# Side-chain preferences of a minibinder against trehalose 6-phosphate phosphatase

The starting design is a helical minibinder of 65 residues that rests its first and third helices against trehalose 6-phosphate phosphatase from Hyphomicrobiales.

Target sequence: MRADRRMIPELPPHDACLFFDVDGTLVDIAPTPDAVAVAPGLLDDLASAERLCGGALALVSGRSVAQLDRLFAPRRFTASGVHGAEFRFADGPVWTKVEPLPSTLRDEILAVARDFPASIVEDKGFSVAVHYRAAPDTGPRLRDALDSVREARGDGGLVLLPGHFVFELKRPGVDKGAAIAELMGRAPFAGRCPVFVGDDVTDLPGFAAAEARGGRAYGVGRDLPGTRGTFADPAAVRSWLGAFASRGGRPA

Starting binder sequence: SLSPERKEYIEELIWFLKAMILMKFGKGVTPKNVKKVRKIMYENGGDIDKAFRLGKEFLEAVARQ

The predicted pose of the binder on its target:
């Protein structure tokens, strides 16, 4: 069987820009968000790929920019956090596309979470996520309870995103596709062929955005709509990245 | 027939499509239309790309009316 490490056609680094989801893509999903580990060599491979692409590498994540900086310390990568709500070039200031969620929403979600004691509530400022990995069977009930919170705020106020044992309430108007579009309007991303790798339904807009711009979309772990192929797991993504970073790419 | 795991995945995609329709069109998907898209996507659930495309097309067509 041909290995999935040849899934992405050869693309010269000077023509490419690389967008990566993080959890379940570059790093394995852990029992808790704080237990996530960065595999040996990942930081160096990301930095090398970034350099080879002329700076055109970004993380596109549900994590905040601050969380990404802690995870990848001491390195800072260009990033879009909280599903496109915030942005930061590696050497620049943060900018945002929406207002933070009101504290009353956080309090409502905490009240819901009392009925789900195994859940973990993560307030990201621009969104609130409720993780239920410790009690997977509660998922449908948690979803319905959170959708009631969303519905009470009216149409156009909030959206409820599913994820890997998580539901997340956020404002409309931003997503990972809009994040890729935003970055691709700017140097050093503009004019390059985008590659986006993601593992979850929140990555579907990113797949569409990359493909719409003549680029390439790839999934991880399962067959996701709108992708050209699927890496088996994050280790396969890291193996491809290491090969990309070491080859230096080739002329067309 | 679809496995329980495949049905659960399709439900996840339906919730994502509800969010997408709300963001794109400014209005939610009615419970009646959730039932209809579920039927479409379950009937085509052996091919996840096809199921998603047909589900999305149905919900967008309804939203434009």
């Amino acid at each position: 069987m041909r290995a999935d490490r040849r899934m992405i056609p050869e693309l010269p680094p000077h023509d490419a820009c690389l967008f990566f989801d993080v959890d379940g893509t570059l790093v394995d999903i852990a029992p808790t968000p704080d237990a996530v580990a960065v595999a040996p060599g990942l930081l160096d491979d990301l930095a090398s790929a970034e350099r080879l692409c002329g700076g055109a590498l970004a993380l596109v994540s549900g994590r905040s920019v601050a969380q990404l900086d802690r995870l990848f310390a001491p390195r800072r990568f260009t990033a879009s956090g909280v599903h496109g709500a915030e942005f930061r070039f590696a050497d620049g200031p943060v900018w945002t596309k929406v207002e933070p969620l009101p504290s009353t929403l956080r309090d409502e979600i905490l009240a819901v979470a009392r009925d789900f004691p195994a859940s973990i509530v993560e307030d990201k400022g621009f969104s609130v996520a409720v993780h239920y990995r410790a009690a997977p069977d509660t998922g449908p009930r948690l979803r319905d309870a959170l959708d009631s919170v969303r519905e009470a705020r009216g149409d156009g106020g909030l959206v409820l995103l599913p994820g890997h044992f998580v539901f997340e309430l956020k404002r409309p108007g931003v997503d990972k596709g809009a994040a890729i579009a935003e970055l691709m309007g700017r140097a050093p991303f503009a004019g390059r062929c985008p590659v986006f790798v993601g593992d979850d339904v929140t990555d579907l807009p990113g797949f569409a955005a990359a493909e719409a711009r003549g680029g390439r979309a790839y999934g991880v772990g399962r067959d996701l709509p709108g992708t050209r192929g699927t890496f088996a797991d994050p280790a396969a993504v890291r193996s491809w990245l290491g090969a990309f970073a070491s080859r230096g790419g080739r002329p067309a | 027939s679809l496995s329980p795991e495949r049905k659960e995945y399709i439900e996840e995609l339906i919730w994502f499509l509800k969010a997408m329709i709300l963001m794109k069109f400014g209005k939610g998907v009615t419970p009646k239309n959730v039932k209809k898209v579920r039927k479409i996507m379950y009937e085509n659930g052996g091919d996840i790309d096809k199921a998603f495309r047909l589900g999305k097309e149905f919900l967008e067509a309804v939203a434009r009316q």

All structures and effects described here are computed from a model of the interface, not measured.

Helix 1 supplies most of the contacts. Its Leu13 and Phe16, joined by Phe52 from helix 3, cover a hydrophobic patch formed by target Val201, Leu204, Pro205 and Pro225. Beside this patch, binder Glu12 forms a salt bridge with target Arg222, while binder Trp15, Leu22 and Met23 lie along the target strand running from Val159 to Pro162. Each round is compared with the reference, the best design up to that point.

## Round 1: Glu12Arg + Ala19Val

Glu12Arg + Ala19Val is predicted to be tolerated, and the starting design remains the reference. Binder Glu12 sits between opposite charges, pairing with target Arg222 while lying close to target Asp200. Arginine reverses the arrangement, bridging to Asp200 and approaching the like charge of Arg222. Binder Val19, like the alanine before it, only grazes the target.

The pose also shifts: binder Pro4 and Glu8 gain contacts, while Tyr9 and Leu13 lose some. These exchanges may roughly cancel.

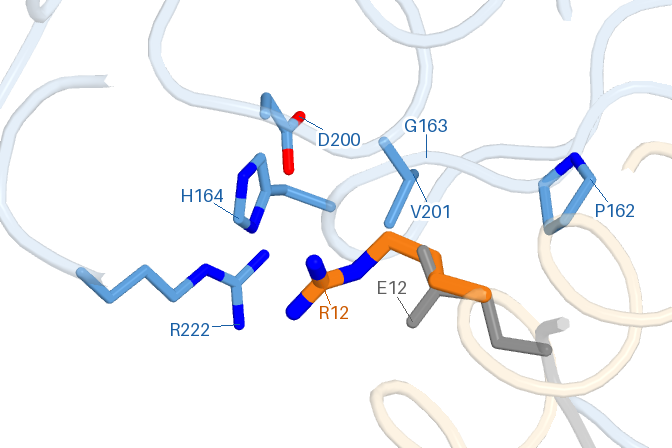
Glu12Arg, with the old side chain in gray, the new one in orange and target residues, including Asp200 and Arg222, in blue. In every panel, a dashed line is a polar contact in that particular model; only those that persist from model to model count as bonds in the text.

## Round 2: Leu13Val

Leu13Val is predicted to diminish binding sharply and is dropped. In the reference, binder Leu13 reaches from helix 1 to target Val201 and Pro225. The variant cannot be placed reliably, so its contacts are unknown. Valine is shorter and less favorable in a helix, and either property could unsettle this hydrophobic contact.

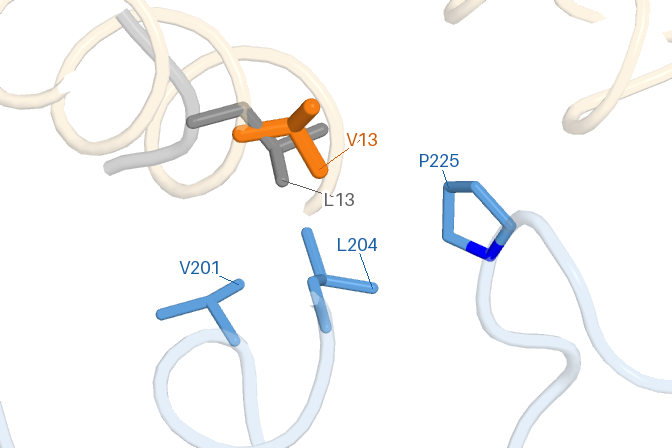
Leu13Val beside target Val201, Leu204 and Pro225.

## Round 3: Phe52Leu

Phe52Leu is predicted to be severely damaging, leaving the reference unchanged. The ring of binder Phe52 ties helix 3 to target Leu204 and Pro225, and with leucine no dependable binding mode emerges. Since leucine is also hydrophobic, the size or flat face of the ring probably matters.

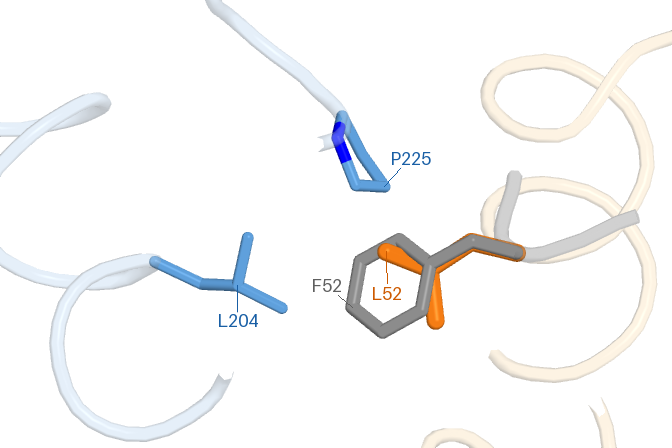
Phe52Leu with target Leu204 and Pro225.

## Round 4: Phe16Arg + Ile48His

A large loss of binding is predicted for Phe16Arg + Ile48His, and the pair is set aside. Binder Phe16 lies against target Val201, Leu204 and Pro205, whereas Ile48, on helix 3, only brushes target Asp223 and Pro225. The variant's placement is uncertain. Putting a charge on the hydrophobic patch is a plausible cause, although the histidine may also contribute.

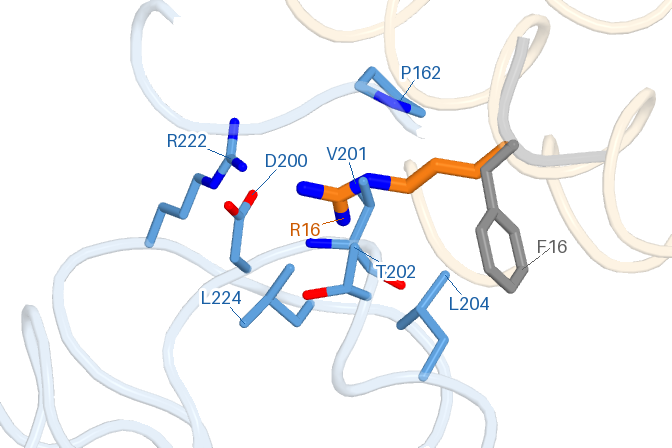
Phe16Arg, superimposed on the reference pose, near target Asp200, Val201 and Leu204.

## Round 5: Ala19Ile

Ala19Ile is predicted to boost binding, and this variant becomes the reference. Alanine at this helix 1 position scarcely reaches the target strand, but isoleucine settles against target Val159 and Leu161. Filling that nonpolar gap is the likely benefit. Nearby, binder Trp15 exchanges target Asp147 for Phe167, while binder Glu12 and Met23 lose touch with target Pro162 and Val159, respectively.

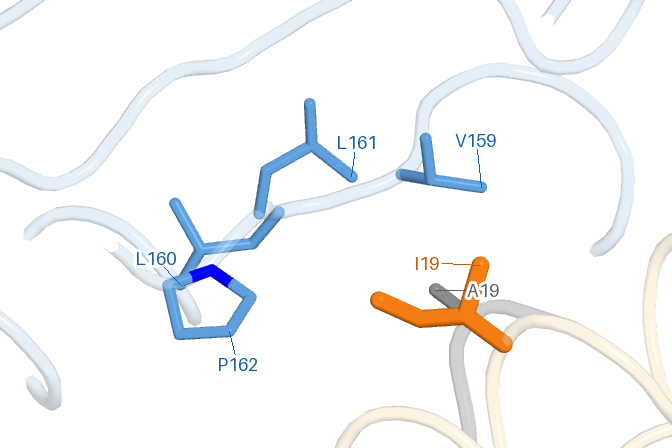
Ala19Ile alongside target Val159, Leu160, Leu161 and Pro162.

## Round 6: Glu12Met + Leu13Phe

Together, Glu12Met + Leu13Phe are predicted to be highly damaging, and neither is kept. Methionine cannot reproduce the salt bridge to target Arg222, and phenylalanine may be too bulky where binder Leu13 meets target Pro225. With no trustworthy pose and two simultaneous mutations, both explanations remain tentative.

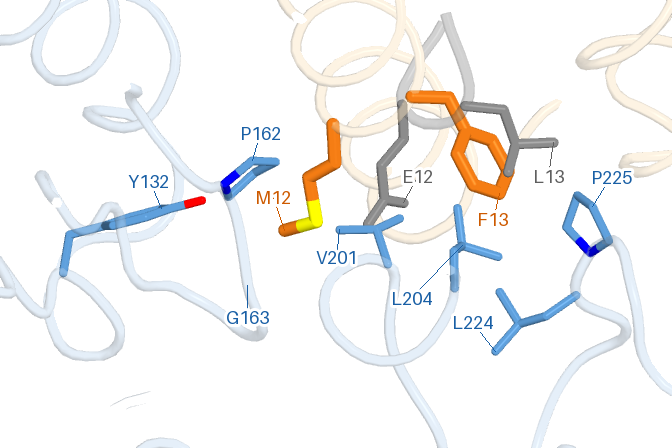
Glu12Met + Leu13Phe amid target Pro162, Val201, Leu204 and Pro225.

## Round 7: Trp15Phe + Met23Ile

Trp15Phe + Met23Ile is predicted to diminish binding, so the reference stands. Binder Trp15 spreads across target Arg143, Leu160, Pro162 and Phe167 and hydrogen-bonds to the Leu160 backbone. Phenylalanine, which is smaller and lacks the indole NH, retains only Arg143 and Pro162. At binder position 23, isoleucine keeps target Pro172 and trades Asp175 for Val159. The reduced aromatic contact seems the likelier cause, though it is not isolated.

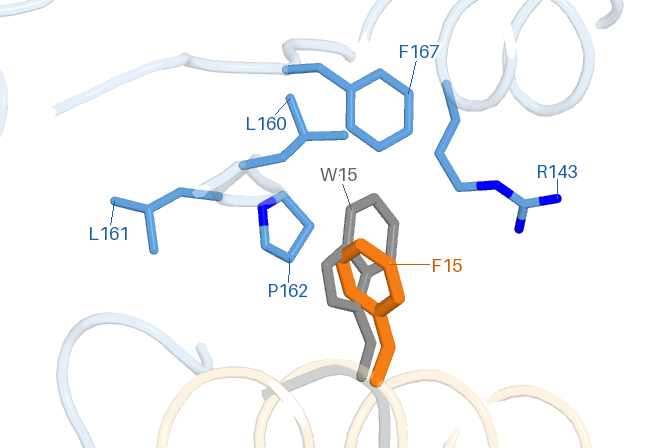
Trp15Phe with target Arg143, Leu160, Pro162 and Phe167.

## Round 8: Tyr9Asp + Ile19Leu

Predicted binding falls steeply with Tyr9Asp + Ile19Leu, which is discarded. Binder Tyr9 leans on target Arg222 and Leu224 and hydrogen-bonds to the Asp223 backbone; aspartate replaces all this with a salt bridge to Arg222. Binder Leu19 keeps target Leu161 but loses Val159.

Elsewhere, binder Trp15 leaves target Arg143 and Leu160 for Val201, and binder Arg6 pairs with target Asp223. The new charge pairs apparently fail to compensate for the disturbed packing along helix 1.

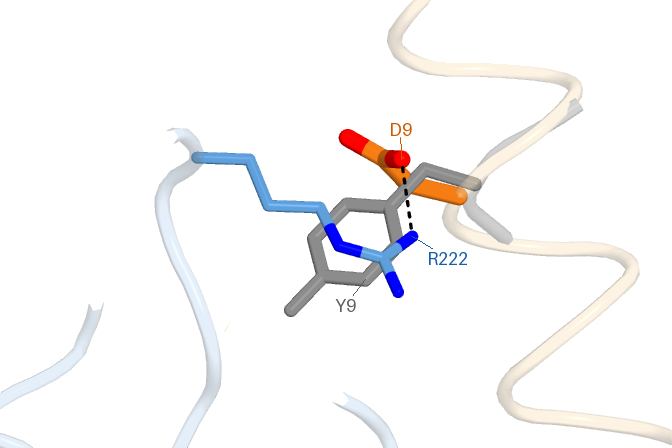
Tyr9Asp and target Arg222, with the reference binder superimposed on the variant's pose.

## Round 9: Glu12Leu

On its own, Glu12Leu is predicted to be strongly damaging and is not retained. Leucine contacts target Pro162 and Val201 and avoids repulsion from Asp200, but forfeits the salt bridge to Arg222. Given the tolerance of arginine in round 1, the site appears to favor a side chain that can pair with one of the two target charges.

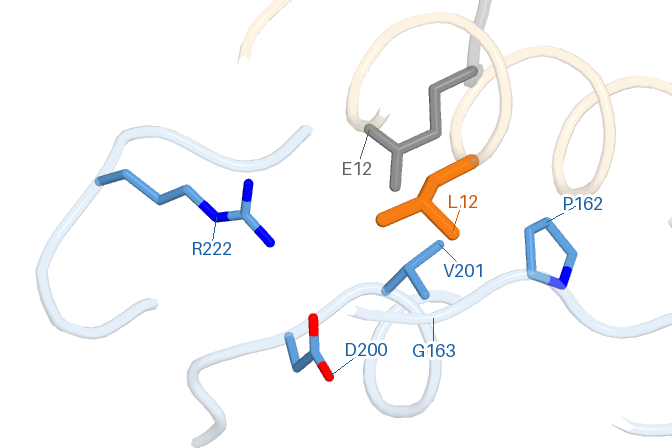
Glu12Leu among target Pro162, Asp200, Val201 and Arg222.

## Round 10: Gly28Tyr + Phe52Ser

Gly28Tyr + Phe52Ser is predicted to diminish binding greatly, and the reference is kept. The model finds no convincing placement for this variant. Serine removes the ring that covers target Leu204 and Pro225, so the result is consistent with round 3. Binder Gly28 lies in a loop that skims target Asp155, where a bulkier, less flexible tyrosine could add a penalty of its own.

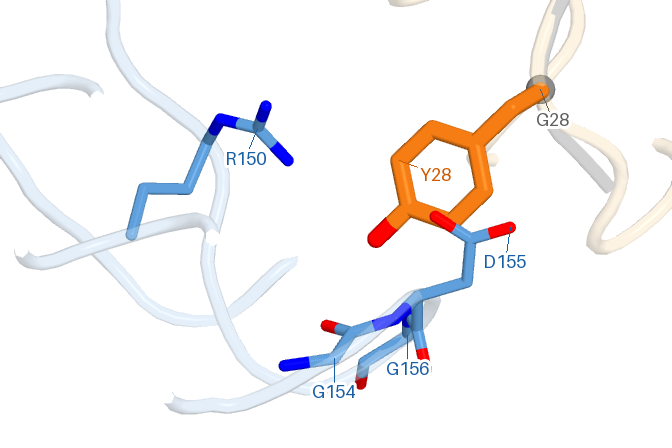
Gly28Tyr, overlaid on the reference pose, near target Arg150 and Asp155.

## Round 11: Tyr9Arg + Leu13Gly

The combination Tyr9Arg + Leu13Gly is predicted to be very damaging and goes no further. Its pose is too uncertain to yield contacts. Glycine removes the side chain that meets target Pro225 and may loosen helix 1, while arginine would bring a positive charge toward target Arg222.

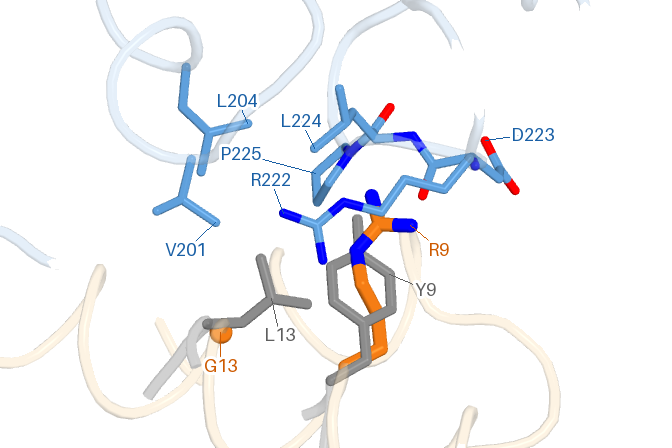
Tyr9Arg + Leu13Gly, overlaid on the reference pose, with target Val201, Arg222 and Pro225.

## Round 12: Tyr9Leu + Met23Glu

Tyr9Leu + Met23Glu is predicted to be advantageous, and both mutations join Ile19 in the reference. Binder Leu9 gives up the tyrosine's hydrogen bond and makes only glancing contact. Binder Glu23 keeps target Pro172 and lies against Val159 instead of Asp175. Meanwhile, binder Arg6 gains a salt bridge with target Asp223, and binder Leu13 regains target Val201.

The mutated residues' own contacts do not readily explain the gain. Helix 1 may simply seat better, and neither mutation can be credited alone.

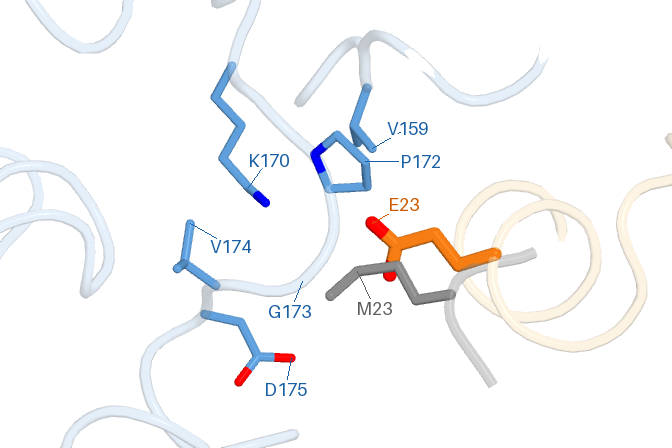
Met23Glu with target Val159, Lys170, Pro172 and Asp175.

## Round 13: Lys18Glu + Ile19Ala

A boost in binding is predicted for Lys18Glu + Ile19Ala, which becomes the reference. Binder Lys18 has no stable partner, whereas glutamate forms a salt bridge with target Arg143. The return to alanine sacrifices close contact with target Val159 and Leu161, although binder Phe16 now reaches Leu161. Binder Glu12 trades target Val201 for a hydrogen bond to His164, and binder Trp15 exchanges target Leu160 for Pro140.

Because isoleucine outperforms alanine in round 5, the new salt bridge may outweigh a packing loss, but Lys18Glu is not tested separately.

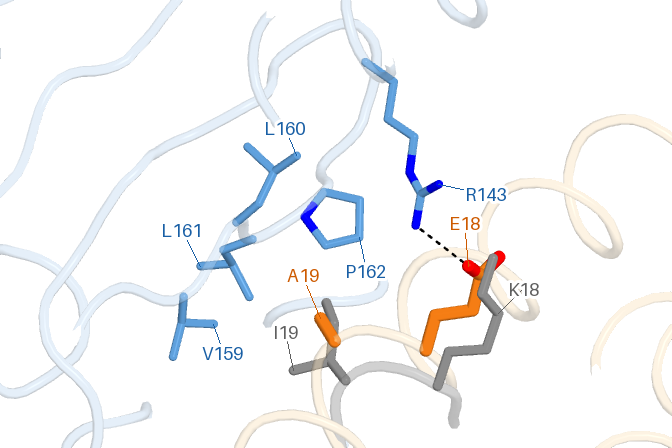
Lys18Glu + Ile19Ala facing target Arg143, Val159 and Leu161.

## Round 14: Glu8Leu

Glu8Leu is predicted to be neutral and is not adopted. Binder Glu8, early in helix 1, hardly reaches target Phe165. Leucine does lie against that ring, but the contact may be too peripheral to matter.

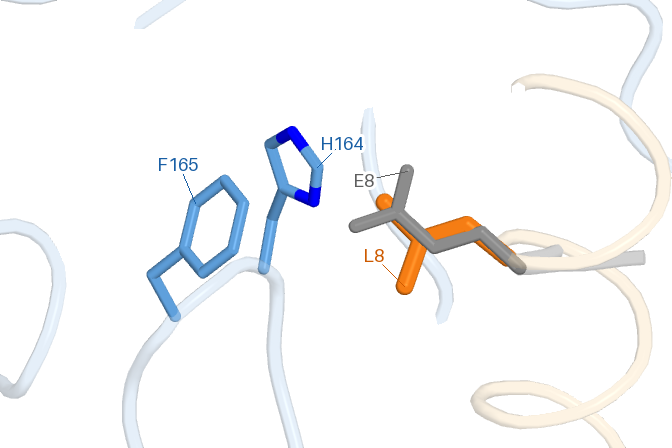
Glu8Leu next to target His164 and Phe165.

## Round 15: Glu8Thr

Glu8Thr is predicted to be tolerated without benefit, so the reference keeps glutamate. Threonine exchanges a faint contact with target Phe165 for one with His164, again suggesting that binder position 8 contributes little.

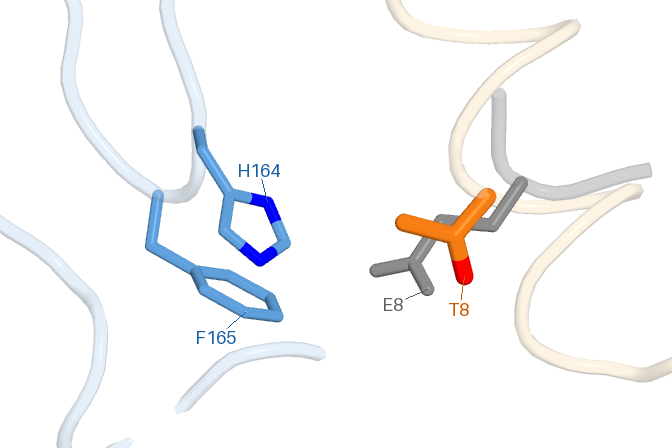
Glu8Thr next to target His164 and Phe165.

## The resulting design and what the target favors

The best design overall is the round 13 variant, which differs from the start by Tyr9Leu + Lys18Glu + Met23Glu. It is predicted to bind far better than the starting design, and its interface is modelled with confidence.

Final binder sequence: SLSPERKELIEELIWFLEAMILEKFGKGVTPKNVKKVRKIMYENGGDIDKAFRLGKEFLEAVARQ

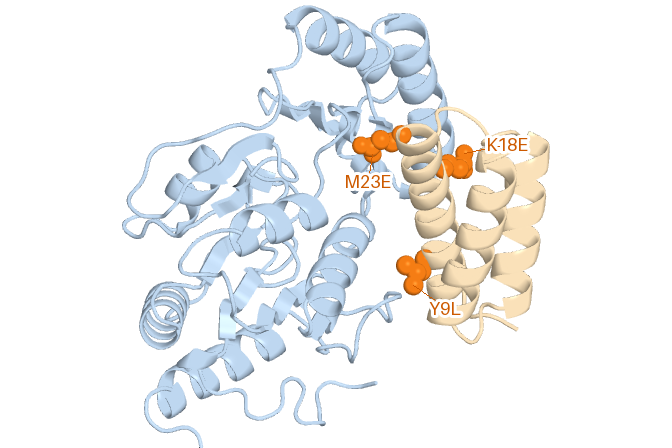
The final complex, with the target in pale blue, the binder in pale orange and side chains that differ from the start as orange spheres.

The predictions favor a hydrophobic center of binder Leu13, Phe16 and Phe52 over target Val201, Leu204, Pro205 and Pro225, with a broad tryptophan at binder position 15 against target Arg143 and Pro162. Around this center they favor complementary charges: binder Arg6, Glu12 and Glu18 opposite target Asp223, Arg222 and Arg143, respectively. In the binder, Leu9 and Glu23 are favored as a pair, and position 8 is permissive. Isoleucine helps at position 19 as a single mutation, yet alanine serves alongside Glu18.

The clearest changes to avoid, according to the predictions, are shrinking binder Leu13 or Phe52 and making position 12 nonpolar. Paired mutations also argue, less directly, against a charge at position 16 or a smaller ring at position 15.